The target is a bacterial protein of the DUF6957 family, and the binder is a nanobody. Every structure here is modelled, and every statement about binding is an inference by computer, not an observation.

Target sequence: MSTPTEALNGLDLCVQEAADLVEREYGPGQRWCLVKHWTMLTVAGVGQPLLYAETVIHDSAGRFAQGEWVRTSPAVEPPANGLFRTRNTLYILNGPGAAASTTPQVVLSLH

Starting design: QVQLQESGGGLVQAGGSLRVSCAASGRVSRSDTLAWFRQAPGKEREFLAAMFHDGLAFYGDSVRGRFTISRDYAKNSVDLQLDGLRPEDTAVYYCAAYLRRSGIDRSPPPVYWGQGTQVTVSS

Modelled complex:
Amino acid sequence: MSTPTEALNGLDLCVQEAADLVEREYGPGQRWCLVKHWTMLTVAGVGQPLLYAETVIHDSAGRFAQGEWVRTSPAVEPPANGLFRTRNTLYILNGPGAAASTTPQVVLSLH
Amino acid sequence: QVQLQESGGGLVQAGGSLRVSCAASGRVSRSDTLAWFRQAPGKEREFLAAMFHDGLAFYGDSVRGRFTISRDYAKNSVDLQLDGLRPEDTAVYYCAAYLRRSGIDRSPPPVYWGQGTQVTVSS
Repeated sequence: MSTPTEALNGLDLCVQEAADLVEREYGPGQRWCLVKHWTMLTVAGVGQPLLYAETVIHDSAGRFAQGEWVRTSPAVEPPANGLFRTRNTLYILNGPGAAASTTPQVVLSLH
Repeated sequence: QVQLQESGGGLVQAGGSLRVSCAASGRVSRSDTLAWFRQAPGKEREFLAAMFHDGLAFYGDSVRGRFTISRDYAKNSVDLQLDGLRPEDTAVYYCAAYLRRSGIDRSPPPVYWGQGTQVTVSS
């Protein structure tokens, strides 16, 4: 990250607790992904942040193996309460993370 | 292998418009990011626009509102529409492809460059 970084705290859920939360709040069909070591990235000209997570803990749809990184599309609503929602996935943000402003060039260089 | 070929450059009067195109071949897929840069003599290469795999477009500060990136998946090409051209937009315009890494591979994506197309804007 090439700009000021704000430290944030996410949730502290195990896989089962995350699954229970999603089913209760969004229903059993909601795709979700529990991640750690995450950063919300604000890029000029993009109205909502993107999410970069270094480590997937669990992906409900099996799209990402445990330990993979993920970079998302922009959130479809302002992120809040340790949750980051894209068109297709609810990301549950575990442990410490960050928010930062960045450039398209940095985003191009991410995995 | 990746090959990128720019076209559409030329001479245009200030205030005019021009469309540059980049044909991608080889290992470039819809999952890869395609971008446009430019370089004027004696200056560093400048980012203009990028289109990510999900259709998200980013623009450089100097060109936001004037340039529009679009991608044609059937032709495997990316275009940059250049509107409101000024003499300071004179440069060689380069296409770049950033090939997506697998989710475990944390090294930077490999980047491939085209040969460039000259855009010249007269007063």

Numbering runs sequentially along each chain. In the starting pose, the binder's T33, F47, A50, F52 and Y98 gather around the target's L108, a greasy residue near the end of its chain. Beside them, binder L56 and F58 rest on the target's V46, with L56 also touching P74 and F58 reaching V43, P104 and V107. The long CDR3 loop lies along the target's W69: S102, G103 and D105 hydrogen-bond to it through their backbones, while R106 packs on it and reaches the backbones of E54 and G67 with its side chain. P109 covers the target's S109. This is the first working design.

## Trial 1: F52Y and S102A

F52, in CDR2, packs on the target's R71, V107 and L108. S102, in CDR3, gives W69 a backbone hydrogen bond. Is the F52Y, S102A variant predicted to bind the target more tightly than the working design does?

No, far less tightly, by prediction. The model finds no pose it can trust, so there are no new contacts to read. Tyrosine's added hydroxyl may sit poorly against the greasy V107 and L108. The working design is unchanged.

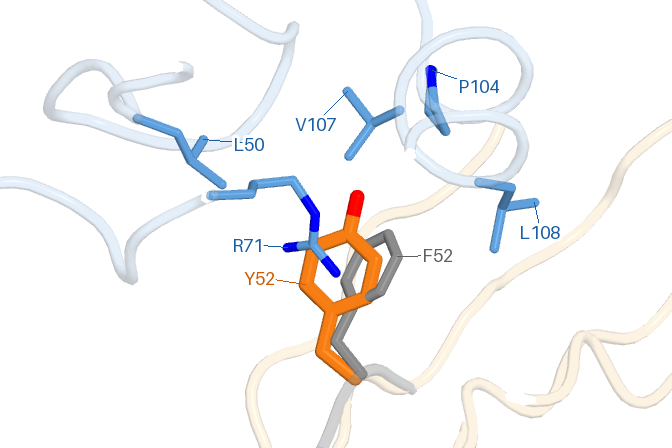
Binder F52Y, with the old side chain in gray, the new one in orange and the target's R71, V107 and L108 among the residues in blue; the variant is laid onto the earlier design's pose. Throughout, dashed lines are the polar contacts of just the one model drawn; the discussion ignores those that don't recur across predictions.

## Trial 2: Y98H and S102N

Y98, in CDR3, packs its ring on the target's L108, and S102 still offers W69 its backbone. If Y98H and S102N are introduced, does predicted binding go down?

Yes, it is expected to drop a long way. The interface cannot be modelled reliably. Histidine is smaller and more polar than tyrosine, so it probably suits greasy L108 less well. Neither swap is kept.

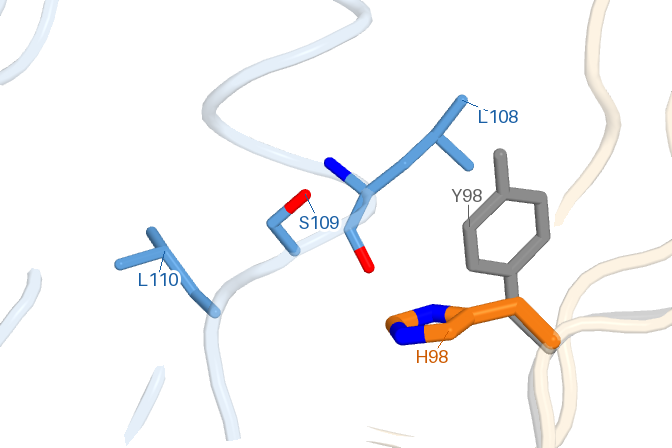
Binder Y98H near the target's L108, S109 and L110, with the variant laid onto the earlier design's pose.

## Trial 3: F52I and P109S

F52 again packs on R71, V107 and L108 of the target, and P109, in CDR3, packs on the target's S109. In terms of predicted binding, is the F52I, P109S variant an improvement or a regression?

A large regression, according to the model, which offers no dependable placement for either new residue. Isoleucine is greasy but lacks the flat ring of phenylalanine, which may matter here. The working design stays as it is.

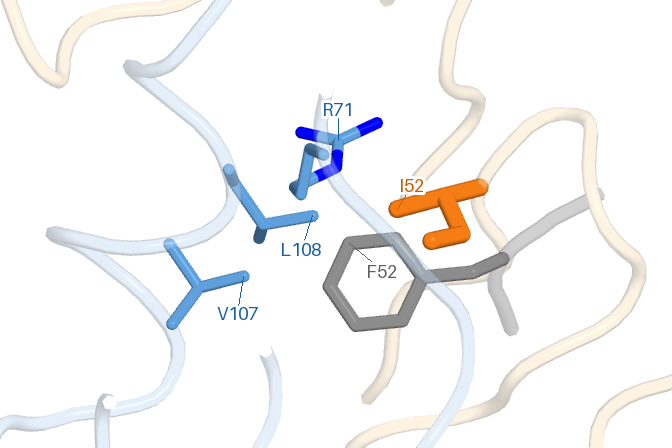
Binder F52I beside the target's R71, V107 and L108.

## Trial 4: G103N and I104N

Both residues sit in CDR3. G103 has no side chain to offer and bonds to the target's W69 through its backbone; I104 only grazes E68 and W69. Is the G103N, I104N variant predicted to bind more tightly than the working design?

Yes, more tightly, by prediction. N103 keeps the backbone bonds, adds a side-chain hydrogen bond to the backbone of W69, and packs on F64, E68 and W69. N104 packs on E68. Polar side chains probably suit this polar, exposed stretch, though the two swaps are not separated. Both carry forward.

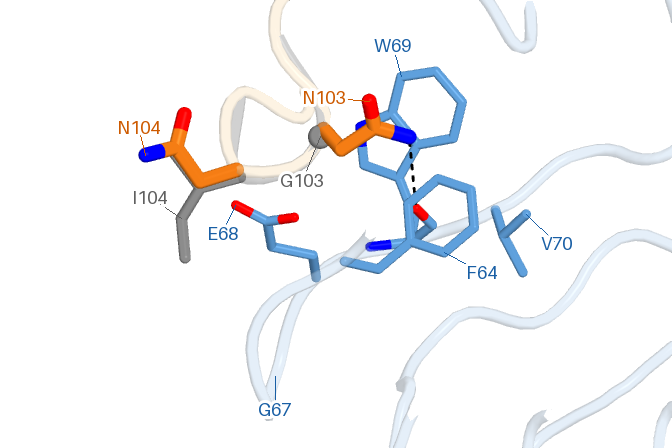
Binder G103N and I104N facing the target's F64, E68 and W69.

## Trial 5: F58W and P108G

F58, in CDR2, packs on the target's V43, V46, L50, P104 and V107. P108, in CDR3, makes only slight contact with S109. If F58W and P108G are introduced, does predicted binding go down?

Yes, it is expected to drop, though less drastically than in the earlier failures. W58 keeps every contact of F58 and adds P74 and L108, but the whole pose shifts, and T33 and A50 lose their packing on L108. The larger tryptophan may push its neighbours aside. The design keeps F58 and P108.

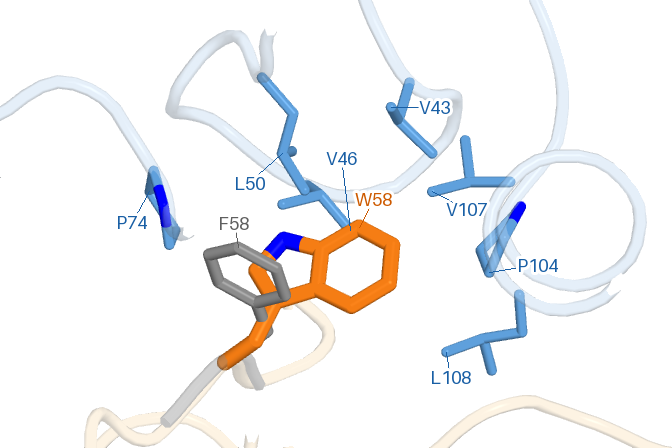
Binder F58W among the target's V43, V46, P104 and V107, with the old binder laid onto the new pose.

## Trial 6: R101Q and R106Y

R101, in CDR3, packs on the target's H111. R106 packs on W69 and hydrogen-bonds through its side chain to the backbones of E54 and G67. In terms of predicted binding, is the R101Q, R106Y variant an improvement or a regression?

A regression, and a large one in the model's estimate, with no trustworthy pose to inspect. Arginine carries more hydrogen-bonding groups than glutamine or tyrosine, so bonds are likely lost. Both arginines remain.

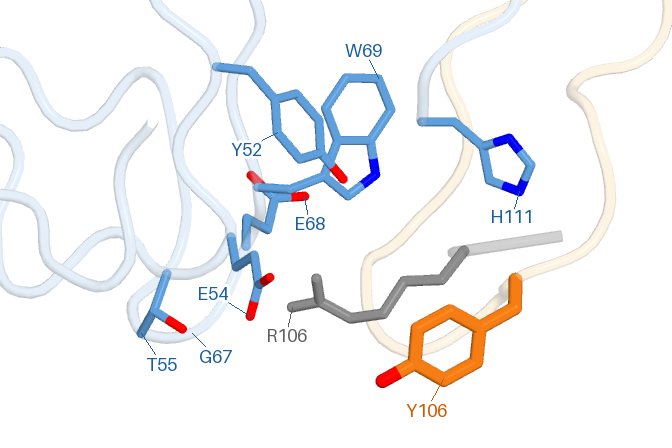
Binder R106Y near the target's E54, G67 and W69.

## Trial 7: N103V and P108N

N103 now holds W69 through both backbone and side chain, and packs on the target's F64 and E68. P108 still makes only slight contact with S109. Is the N103V, P108N variant predicted to bind more tightly than the working design?

No, far less tightly, by prediction, and the new contacts cannot be resolved. Valine's side chain cannot form hydrogen bonds, so the one from N103 to W69 should vanish. N103 and P108 stay.

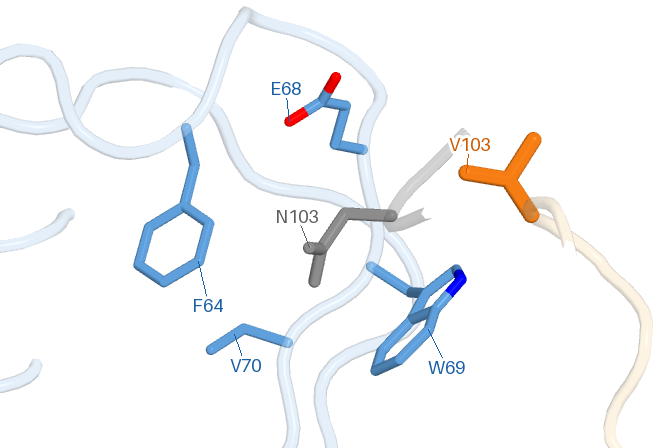
Binder N103V near the target's F64, E68 and W69, with the variant laid onto the earlier design's pose.

## Trial 8: T33L and A35P

T33, in CDR1, packs on the target's L108. A35, close by, has no lasting contact with the target. If T33L and A35P are introduced, does predicted binding go down?

No, it is predicted to go up. L33 packs on both L108 and H111, and P35 now reaches L108. R100 and R101 also settle onto H111 and W69, while A50 and F52 let go of L108. More greasy surface against L108 is a likely reason, with the credit shared. Both swaps join the working design.

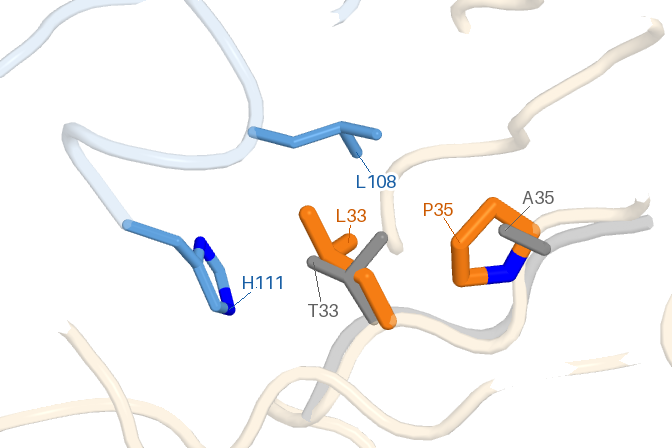
Binder T33L and A35P at the target's L108 and H111.

## Trial 9: D32S and F52L

D32, in CDR1, lies at the fringe of the target's H111. F52 now packs on R71 and V107. In terms of predicted binding, is the D32S, F52L variant an improvement or a regression?

A large regression, as modelled. The pose shifts: L52 touches T72 instead of R71 and V107, and S32 has no steady contact. Leucine, like isoleucine before it, lacks the aromatic ring. Neither swap is kept.

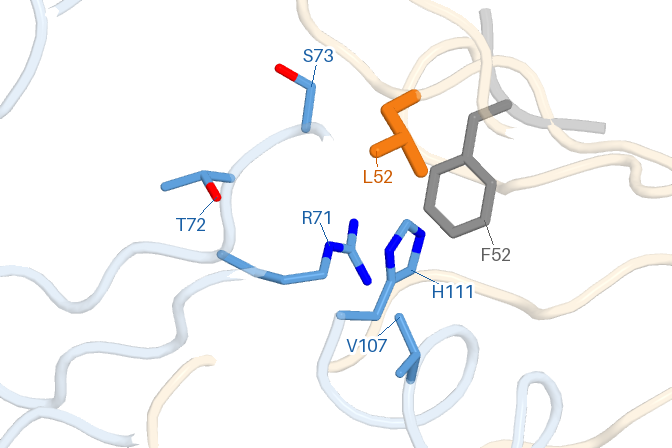
Binder F52L near the target's R71, T72 and V107.

## Trial 10: F52H and R101K

F52 packs on the target's R71 and V107. R101 now packs on W69, and its side chain and backbone both hydrogen-bond near the chain end, at L110 and H111. Is the F52H, R101K variant predicted to bind more tightly than the working design?

No, far less tightly, by prediction, and no convincing pose emerges. Lysine keeps the positive charge but has fewer hydrogen-bonding groups than arginine, so charge alone may not be enough. F52 and R101 remain.

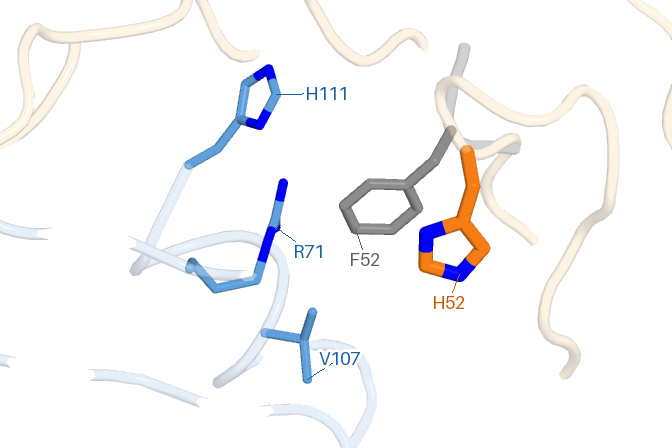
Binder F52H near the target's R71, V107 and H111, with the variant laid onto the earlier design's pose.

## Trial 11: S102W and D105F

S102 now only skims the target's W69, while D105 gives W69 a backbone hydrogen bond. If S102W and D105F are introduced, does predicted binding go down?

Yes, the model expects a steep fall and cannot place the loop with confidence. Two bulky aromatic side chains may simply not fit where smaller polar ones sat. The working design is unchanged.

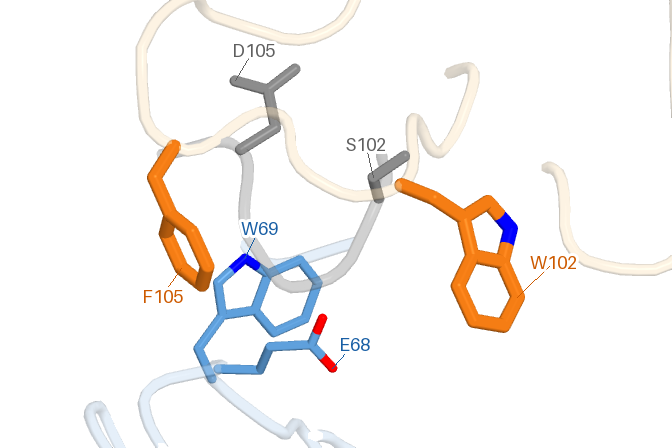
Binder S102W and D105F near the target's E68 and W69, with the variant laid onto the earlier design's pose.

## Trial 12: L56F and D105N

L56, in CDR2, packs on the target's V46 and P74. D105 bonds to W69 through its backbone. In terms of predicted binding, is the L56F, D105N variant an improvement or a regression?

An improvement, by prediction. F56 holds the same two residues, and N105 keeps the backbone bond. Nearby, F52 gains L50 and S73 while F58 loses V46 and L50. The larger, greasy ring of F56 may fill this patch better, but the swaps came together. Both carry forward.

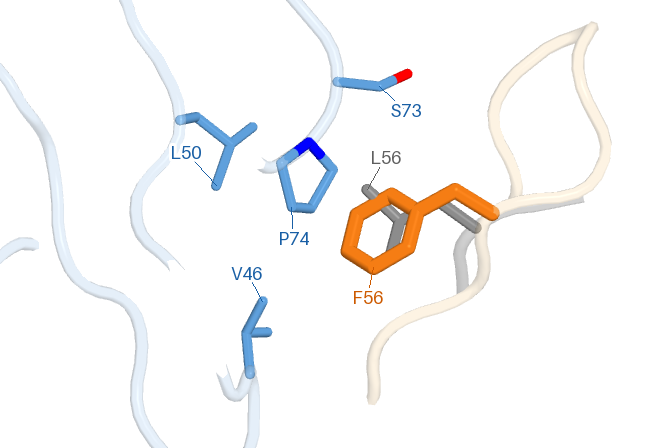
Binder L56F near the target's V46, L50, S73 and P74.

## Trial 13: F56Y and N104Y

F56 packs on the target's V46 and P74, and N104 packs on E68. Is the F56Y, N104Y variant predicted to bind more tightly than the working design?

No, far less tightly, by prediction. In a shifted pose, Y56 trades V46 for S73, Y104 loses its hold on E68, and L33 comes away from H111. Tyrosine's polar hydroxyl may be unwelcome beside V46. F56 and N104 stay.

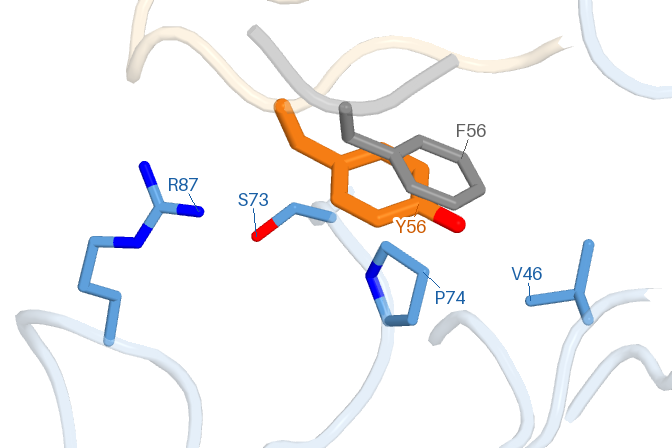
Binder F56Y near the target's V46, S73 and P74.

## Trial 14: R101P and N103G

R101 packs on the target's W69 and H111 and hydrogen-bonds to L110 and H111. N103 packs on F64, E68 and W69, bonding to W69 as well. If R101P and N103G are introduced, does predicted binding go down?

Yes, by a wide margin in the model. P101 touches nothing steadily, and G103 barely reaches E68. R100 finds a new bond to the backbone of W69, but both replaced side chains lose their hydrogen-bonding groups, a likely cost. Neither swap is kept.

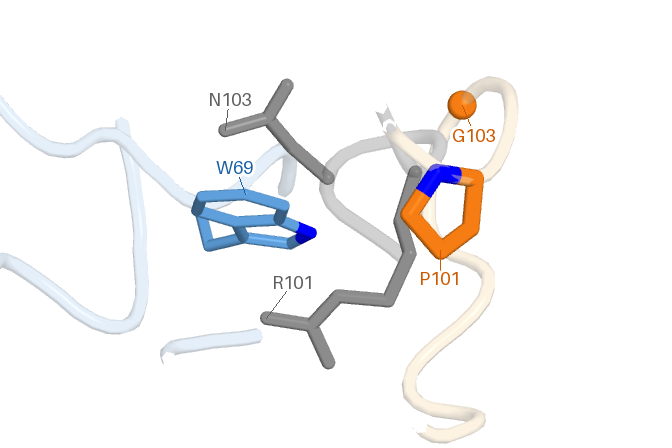
Binder R101P and N103G near the target's W69, with the old binder laid onto the new pose.

## Trial 15: R100Y and P109S

R100 packs on the target's H111, and binder P109 packs on the target's S109. In terms of predicted binding, is the R100Y, P109S variant an improvement or a regression?

A large regression, as computed. Neither Y100 nor S109 of the binder keeps a steady contact, and S31 and L33 also lose H111. Serine is smaller and less greasy than proline, which may weaken the packing. The working design stands.

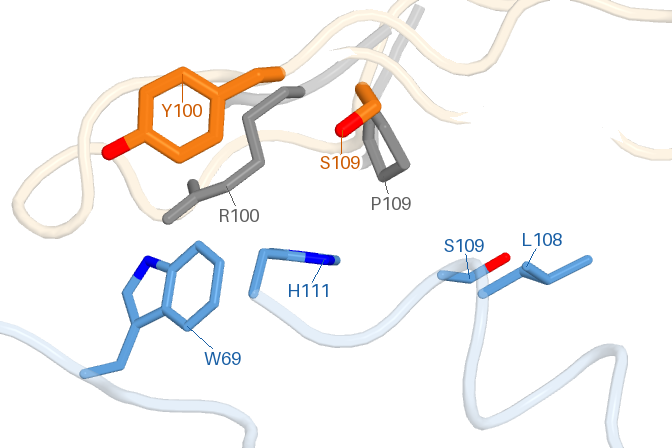
Binder R100Y and P109S near the target's S109 and H111.

## Trial 16: S31R and F56L

S31, in CDR1, gives the target's H111 a backbone hydrogen bond, and F56 packs on V46 and P74. Is the S31R, F56L variant predicted to bind more tightly than the working design?

No, far less tightly, by prediction. R31 holds nothing steadily, and L56 turns to R87. Leucine has less greasy surface than phenylalanine, though the loss at S31 may matter as much. Both swaps are dropped.

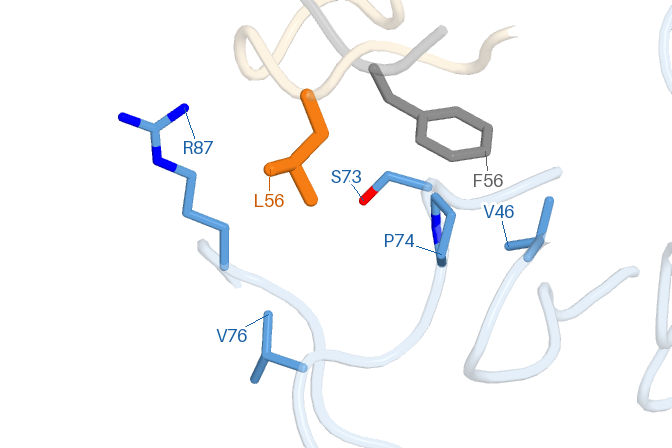
Binder F56L near the target's V46, P74 and R87.

## Trial 17: D32E and D54Y

D32 sits at the edge of the target's H111, and D54, in CDR2, hydrogen-bonds to S73. If D32E and D54Y are introduced, does predicted binding go down?

Yes, it is expected to fall sharply, with no pose firm enough to interpret. The bulkier, uncharged tyrosine may not preserve D54's bond to S73. Neither swap is kept.

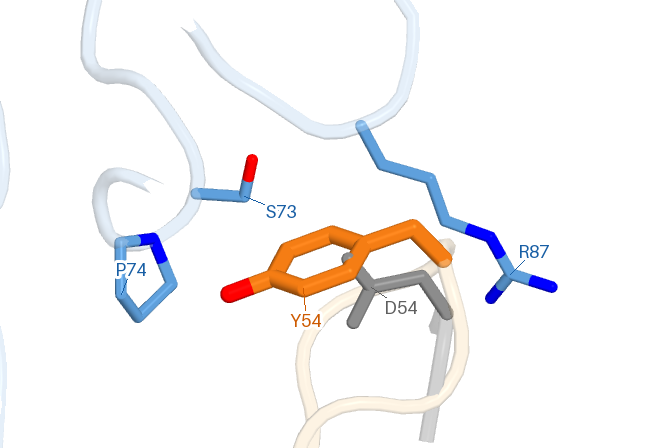
Binder D54Y near the target's S73, P74 and R87.

## The best design and its lessons

The best design is the one left by trial 12. It carries T33L, A35P, L56F, G103N, I104N and D105N, and is predicted to bind far better than the start.

Final design: QVQLQESGGGLVQAGGSLRVSCAASGRVSRSDLLPWFRQAPGKEREFLAAMFHDGFAFYGDSVRGRFTISRDYAKNSVDLQLDGLRPEDTAVYYCAAYLRRSNNNRSPPPVYWGQGTQVTVSS

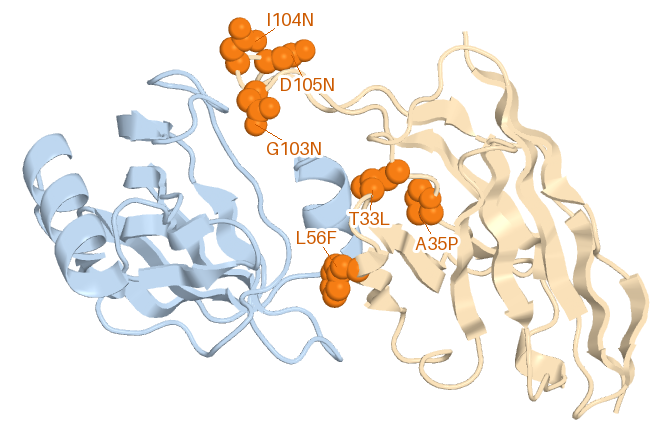
The whole final complex, with the target in pale blue, the binder in pale orange and the side chains that differ from the start as orange spheres.

The predictions favor a greasy surface against the target's L108, built by L33, P35, F37, F47 and Y98. Next to it, position 52 appears to want phenylalanine: tyrosine, isoleucine, leucine and histidine all appear in failed pairs. Phenylalanine is also favored at 56, over V46 and P74, and at 58, where a larger tryptophan came with a worse result.

Along W69 the favored chemistry is polar. N103 supplies packing and hydrogen bonds that valine and glycine cannot match, N104 meets E68, and N105 keeps its backbone bond. R101 and R106 look valuable for their many hydrogen bonds; glutamine, lysine and proline all fared badly at 101. D54's bond to S73 and P109's packing also seem worth keeping.

What to avoid, then, is polar groups facing the greasy patch, bulky aromatics in the W69 loop, and the loss of these arginines. Since every trial paired two swaps, the share owed to any single one remains uncertain. Position 102 is the least clear: alanine, asparagine and tryptophan all sat in failed pairs, and its slight contacts do not explain why.